# Side-chain replacements in a minibinder against a bacterial thioredoxin domain-containing protein

A site built largely from loops presents a binder with mixed chemistry. Exposed aromatic rings offer surface that can be shielded from water, while the backbone groups and acidic side chains between them need hydrogen-bond partners if they are buried. The target here, a bacterial thioredoxin domain-containing protein, posed this problem for a 73-residue helical minibinder.

Target sequence: MKNKIIIGSTLLLLLSGCGGGPYKEFAQCLTDANVVMYGTDWCSHCADQKAMFGEDFDYINYVNCDFNADECSAAGVYGYPTWTIDGELLGAGVQTFQTLGKAASCTVPTVVFGQ

Starting binder: GEEGETELEKRKRRSFRPLIKNFLKRRRAAGLSVDLEDREEIERDFREVLRGSFDEDDVEMNLEVFREVMKEQ

Folding the sequences together gives this model.
């Protein structure tokens, strides 16, 4: 047998961050500003909101009302999802990053054009 | 499953009661009527709120609970 390509495949390390996606800093900024999302795991509009953050929703302060009903009631929740900042209602239903960022004074990330 | 779906439905109905109470509280604070004689107007307004939060099946289930809550005061 002949030619063995011993170094034919250099281990290519993906330098993409494993520590979060493109919205990590934005989600952290919202949480640091005491922004809270109230919702449930069965609510499709909550799922739509979570999908906007993708993996970075893990950095959002999320309260599941199926398991925290008293907290959600005290927060004045009247629909899902509901967003608050410093205990004040921003509104019910899916919120845009512009709305959340404006309320919390957090910079809205811009997706690279074409990607 | 039948028990799984029944359990989820029960959980949804329990979840709707505090939402309805908070909707009425916010409506009262905004100076809008919460009187039983205006319940058609109140229900119409609540339906619009629910469509922002729920799919049609859950809107109808929530309205069933709303009518129960209105009877109880």
């Amino acid at each position: 047998m002949k030619n063995k390509i011993i170094i034919g495949s250099t281990l290519l390390l993906l330098l993409s961050g494993c520590g979060g996606g493109p919205y990590k800093e934005f989600a952290q900024c919202l949480t640091d500003a005491n922004v809270v999302m109230y919702g449930t795991d069965w609510c499709s509009h909550c799922a739509d909101q979570k999908a906007m953050f993708g993996e970075d929703f893990d950095y959002i302060n999320y309260v599941n009302c199926d398991f925290n009903a008293d907290e959600c009631s005290a927060a004045g929740v009247y629909g899902y999802p509901t967003w608050t900042i410093d205990g004040e209602l921003l509104g019910a239903g899916v919120q845009t990053f512009q709305t959340l960022g404006k309320a919390a004074s957090c910079t809205v990330p811009t997706v690279v054009f074409g990607q | 499953g039948e028990e799984g779906e029944t359990e989820l439905e029960k959980r949804k109905r329990r979840s709707f009661r505090p939402l309805i109470k908070n909707f009425l509280k916010r409506r009262r604070a905004a100076g809008l009527s919460v009187d039983l004689e205006d319940r058609e107007e109140i229900e119409r307004d609540f339906r619009e709120v629910l469509r922002g939060s729920f799919d049609e099946d859950d809107v109808e289930m929530n309205l069933e609970v709303f009518r129960e809550v209105m009877k109880e005061q």

Every structure was modelled, and every effect on binding was predicted from those models rather than measured.

At the start, the binder's first helix laid L8, K12 and F16 against target W42, and L19 against target V77, Y78 and Y80. Its second helix and the following loop reached target S44, H45 and the stretch from Y78 to Y80. Each round changed the working design, meaning the best binder so far, and was judged against it.

Round 1. L19M with R26Q left predicted affinity about the same, so neither was kept. M19 still lay against target Y78 and Y80, trading V77 for G79, and Q26 met target Y78 as arginine had. Binder S15 lost its hydrogen bond to target Y80. Methionine, flexible and nonpolar, seemed a reasonable stand-in for leucine.

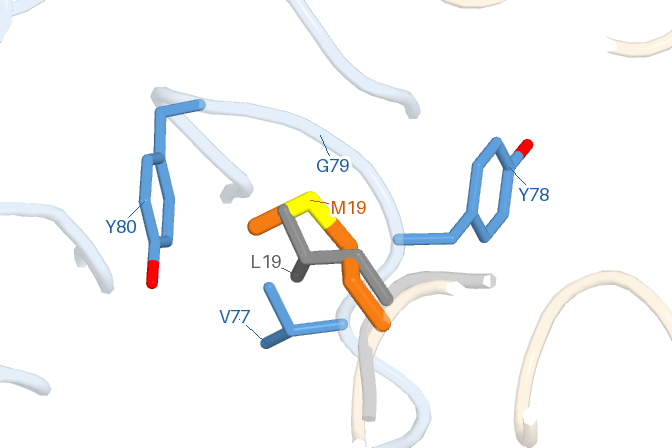
L19M beside target V77, Y78, G79 and Y80, with the old side chain gray, the new one orange and target residues blue. Each close-up shows one of several predicted models, with close polar atoms joined by dashes; some don't hold up in repeat predictions, and the text doesn't count them.

Round 2. F16Y together with L19K caused a large predicted loss and was dropped. The variant could not be placed reliably on the target, so its contacts were unknown. F16 had rested on target W42 and L19 on the target's valine and tyrosines. Burying a lysine charge there would probably be costly, although the added hydroxyl at position 16 may also have mattered.

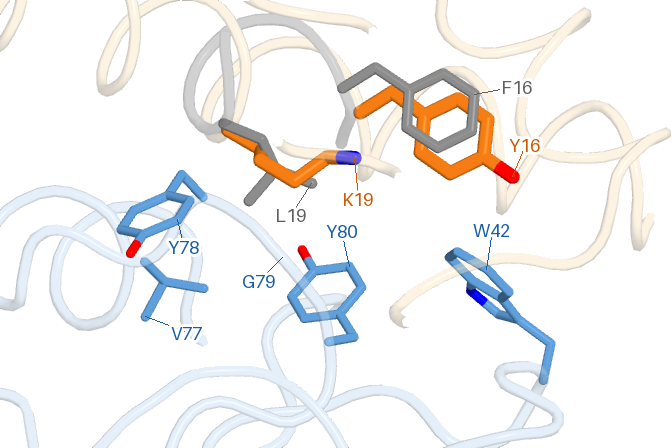
L19K and F16Y with target W42, V77, Y78, G79 and Y80.

Round 3. F16M and R26H came out roughly level in the prediction, leaving the working design unchanged. M16 only grazed target W42, where phenylalanine had packed, while H26 stayed against target Y78. Binder S15 switched its hydrogen bond from target Y80 to W42, and binder R11 and R14 found target F67 and the D66 backbone, respectively. These additions may have offset the lost packing.

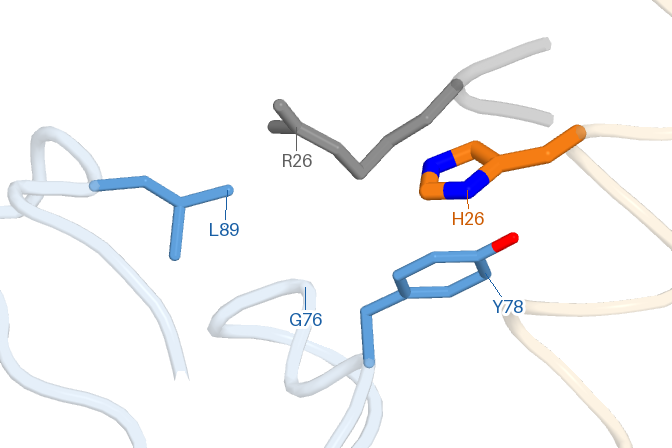
R26H near target G76, Y78 and L89.

Round 4. S15V plus L19K underperformed badly in silico and was discarded. No dependable bound arrangement emerged. Valine could not supply the hydrogen bond that S15 had made to target Y80, and lysine again replaced a well-packed leucine. Two large losses cast suspicion on L19K, but it was never tried alone.

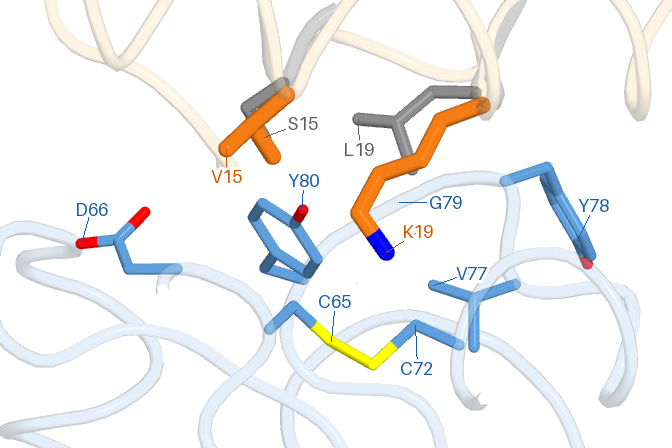
L19K and S15V laid onto the earlier design's pose, with target residues including C65, D66, Y78 and Y80.

Round 5. With S15Q alone, predicted affinity increased, and the variant became the working design. Serine had hydrogen-bonded to target Y80, whereas glutamine bonded to target W42 and D66. Its greater reach and its amide, which both donates and accepts hydrogen bonds, probably let it link polar groups that a short hydroxyl could not span.

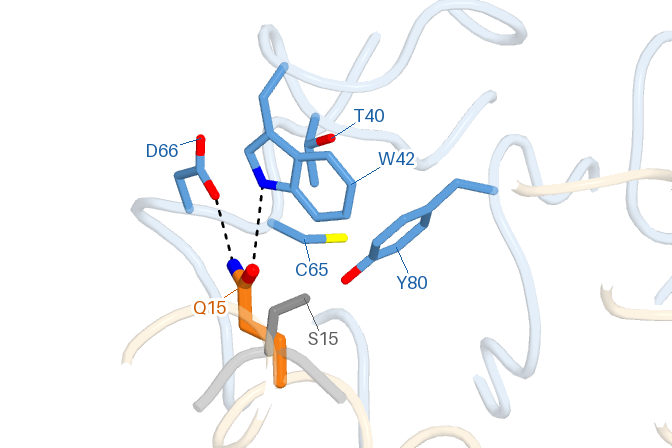
S15Q among target T40, W42, C65, D66 and Y80.

Round 6. F54L came out behind in the prediction and was not kept. From the loop after the binder's second helix, phenylalanine had touched target W42, G79 and Y80. Leucine reached only W42, and neighbouring binder S53 lost its hydrogen bond to the target Y80 backbone. Being nonpolar was apparently not enough, as the broad ring seemed necessary to bridge the target's aromatics.

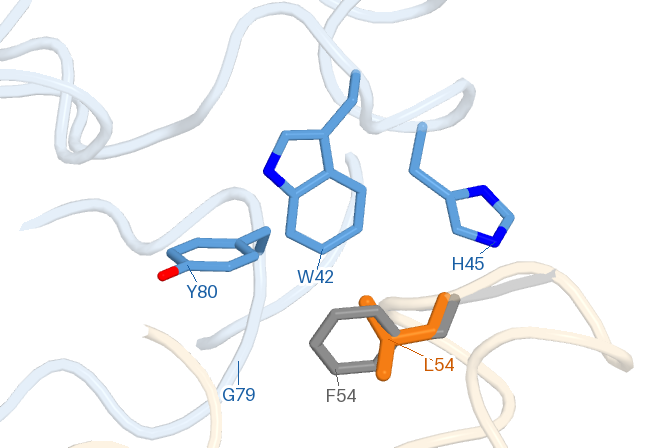
F54L beside target W42, H45, G79 and Y80.

Round 7. Combining L19Y with N22S sharply decreased predicted affinity, and the pair was rejected. The model gave no trustworthy placement. Tyrosine may have been too bulky for leucine's space, while serine may have been too short to reproduce the hydrogen bonds from N22 to the backbone of target S73 and V77. The two effects could not be separated.

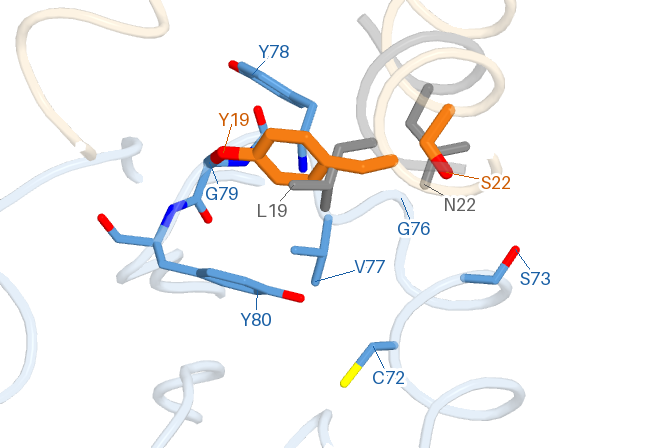
L19Y and N22S with target residues including S73, V77, Y78 and Y80.

Round 8. E2P outperformed the working design in silico and was carried forward. In this loop at the binder's N-terminus, neither glutamate nor proline made lasting contact with the target. The contacts did not explain the gain.

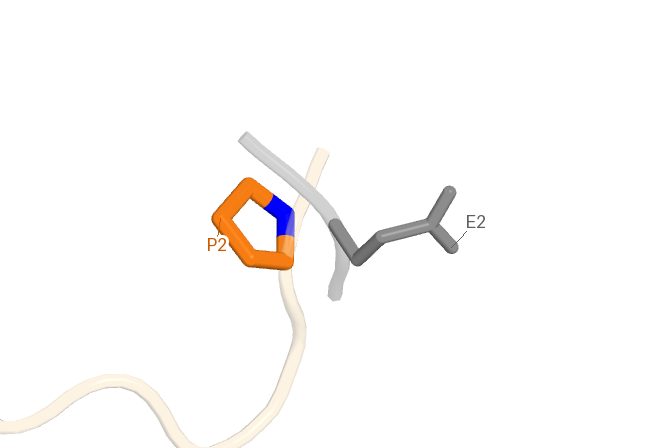
E2P, with no target residue near enough to be drawn.

Round 9. V49E brought a predicted loss, so valine stayed. On the binder's second helix, V49 had packed against target Y78, which glutamate scarcely reached. A carboxylate prefers water and was probably a poor cover for that ring.

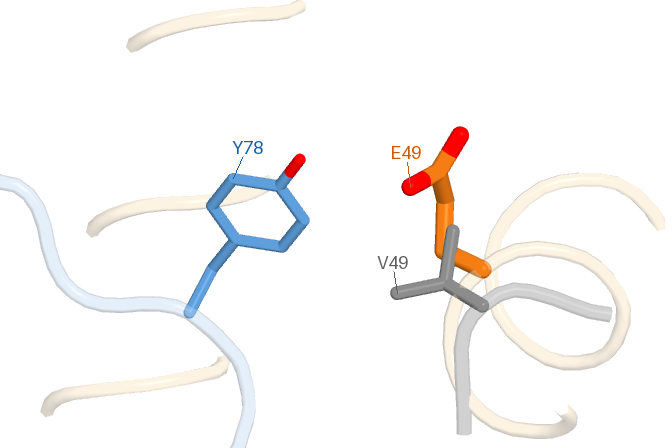
V49E next to target Y78.

Round 10. R11M and G52K together came out ahead in the prediction, and both were adopted. R11, originally salt-bridged to target D66, by now only brushed it, whereas M11 packed against both D66 and W42. Binder G52 had made only glancing contacts, but K52 hydrogen-bonded through its backbone to target H45, as did binder R51 and S53. Binder Q15 lost its hydrogen bond to target W42. The gain could have come from methionine's packing, an adjusted backbone at the end of the second helix, or both.

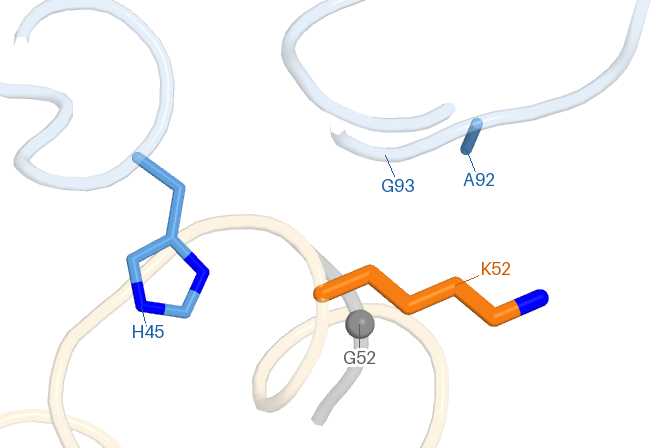
G52K near target H45, A92 and G93.

Round 11. N22M with F54M fell far behind in the prediction and was set aside. M22 preserved the packing against target G76, V77 and Y78 but lost asparagine's hydrogen bonds to the target backbone. M54 gave up phenylalanine's packing against target W42 and C43, making a backbone hydrogen bond to H45 instead. Either unpaired backbone groups or the missing ring could account for the loss.

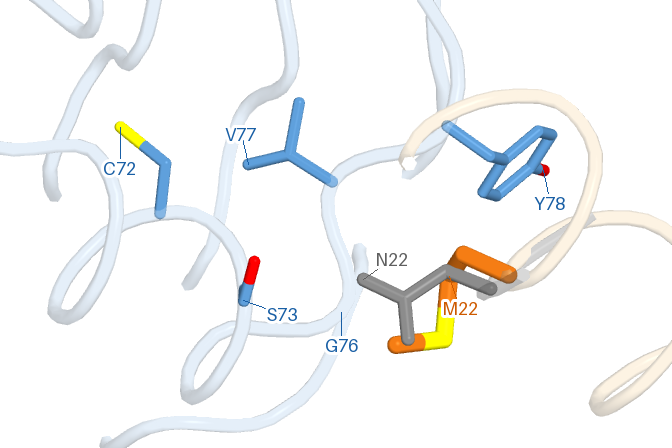
N22M beside target C72, S73, G76, V77 and Y78.

Round 12. Q15M made little difference to predicted affinity, and glutamine remained. Q15 had been packing against target W42 and C65 and hydrogen-bonding to the C65 backbone. Methionine lost that bond but extended the packing to target D66 and Y80. Broader contact may have compensated, suggesting that reach mattered here as well as polarity.

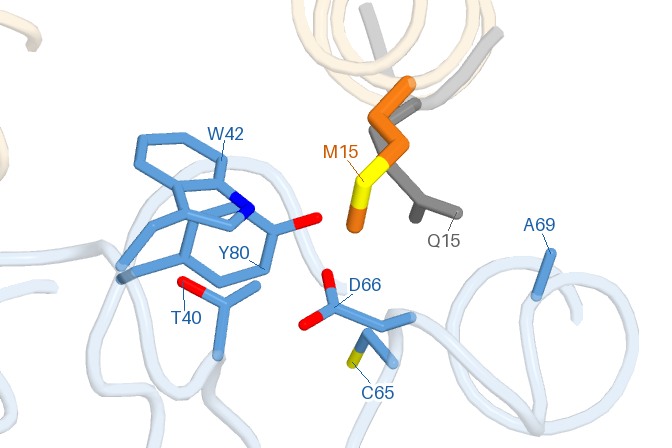
Q15M among target T40, W42, C65, D66, A69 and Y80.

Round 13. N22E paired with D55F produced a large predicted loss, and neither was retained. E22 kept its packing but lost the bonds to the backbone of target S73 and V77, consistent with a carboxylate's inability to donate hydrogen bonds. In the binder's loop, F55 removed a negative charge near target D48 and packed against S44, H45 and D48, but sacrificed aspartate's hydrogen bond to H45. The lost polar contacts apparently outweighed any benefit.

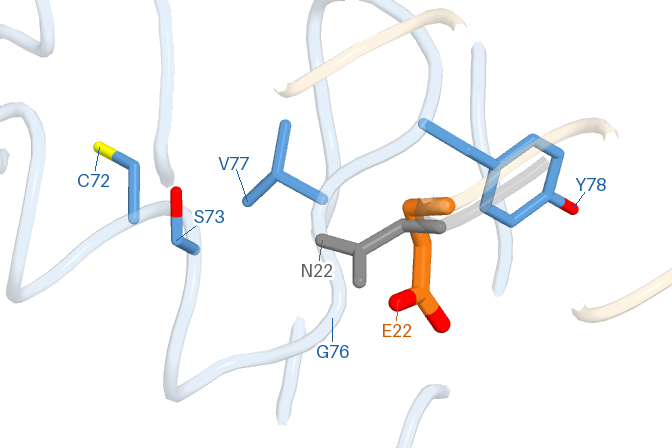
N22E beside target C72, S73, G76, V77 and Y78.

Round 14. After S53L, predicted affinity decreased steeply, so serine was kept. S53 had nestled against target Y80, hydrogen-bonded to its backbone, and shared a backbone-to-backbone bond with target H45. With leucine the binder sat differently, and L53 met target D48, M52 and V94. A larger side chain without a hydroxyl probably could not fit the original arrangement.

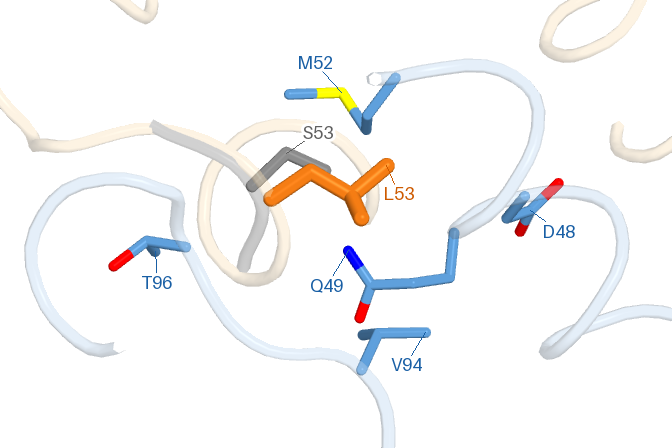
S53L with the old binder laid onto the new pose, near target D48, Q49, M52, V94 and T96.

Round 15. L19Y and F23W underperformed by a wide margin in silico and were dropped. The variant had no reliable position on the target. Both original residues, on the first helix, had touched target Y78, so enlarging them together may have crowded that ring. Tyrosine at position 19 had now featured in two large losses, each time with another replacement.

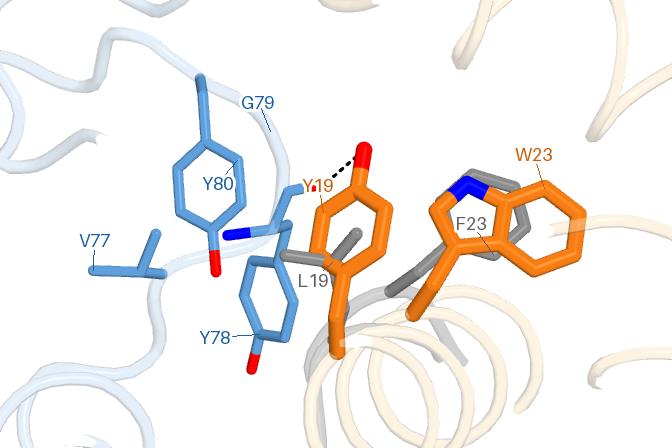
L19Y and F23W with target V77, Y78, G79 and Y80.

Round 16. P18L with L36R gave a predicted gain, and both entered the working design. P18 had only skimmed target S73 and V77, whereas L18 packed against S73. Removing a proline may also have steadied the first helix. Binder loop position 36 made no persistent target contact before or after, though an indirect contribution could not be excluded. Elsewhere, target Y80 gained a hydrogen bond from binder Q15 and packing from F54, while target H45 lost its bonds to the backbone of binder R51 and S53.

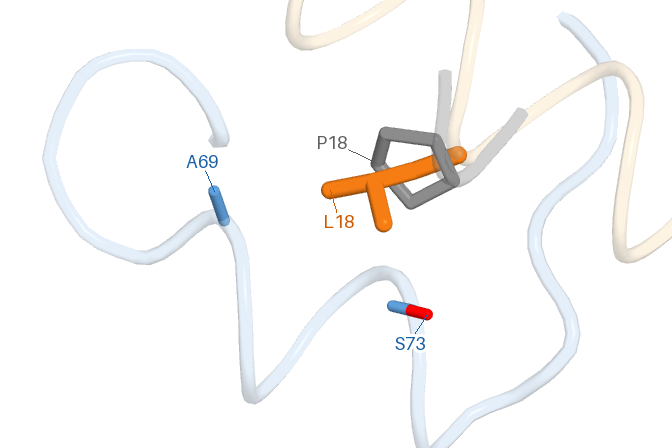
P18L near target A69 and S73.

The best design overall carried E2P, R11M, S15Q, P18L, L36R and G52K. It came out far ahead of the starting binder in the prediction, and its interface was modelled with confidence.

Final binder: GPEGETELEKMKRRQFRLLIKNFLKRRRAAGLSVDREDREEIERDFREVLRKSFDEDDVEMNLEVFREVMKEQ

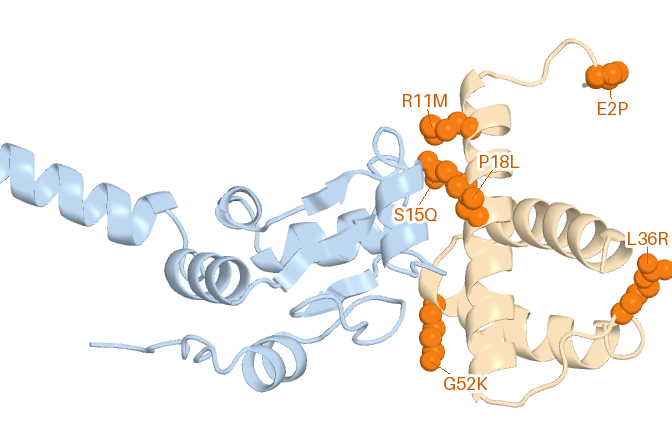
The whole final complex, with the target pale blue, the binder pale orange and side chains that differ from the start as orange spheres.

The predictions favored a binder that covered target W42, Y78 and Y80 with well-fitted nonpolar side chains: leucine or perhaps methionine at binder position 19, valine at 49 and phenylalanine at 54. Around these, they favored asparagine at 22 and a small serine at 53, both bonding to the target backbone, and a long side chain at 15, where glutamine and methionine performed similarly. Methionine at 11 with lysine at 52, and leucine at 18 with arginine at 36, were favored as pairs, while proline at 2 helped for no evident reason. Binder positions 16 and 26 appeared more tolerant.

The clearest things to avoid, on these predictions, were a negative charge at binder position 49, a bulky nonpolar residue at 53 and loss of the ring at 54. Paired replacements also argued against lysine or tyrosine at 19 and against giving up the amide at 22.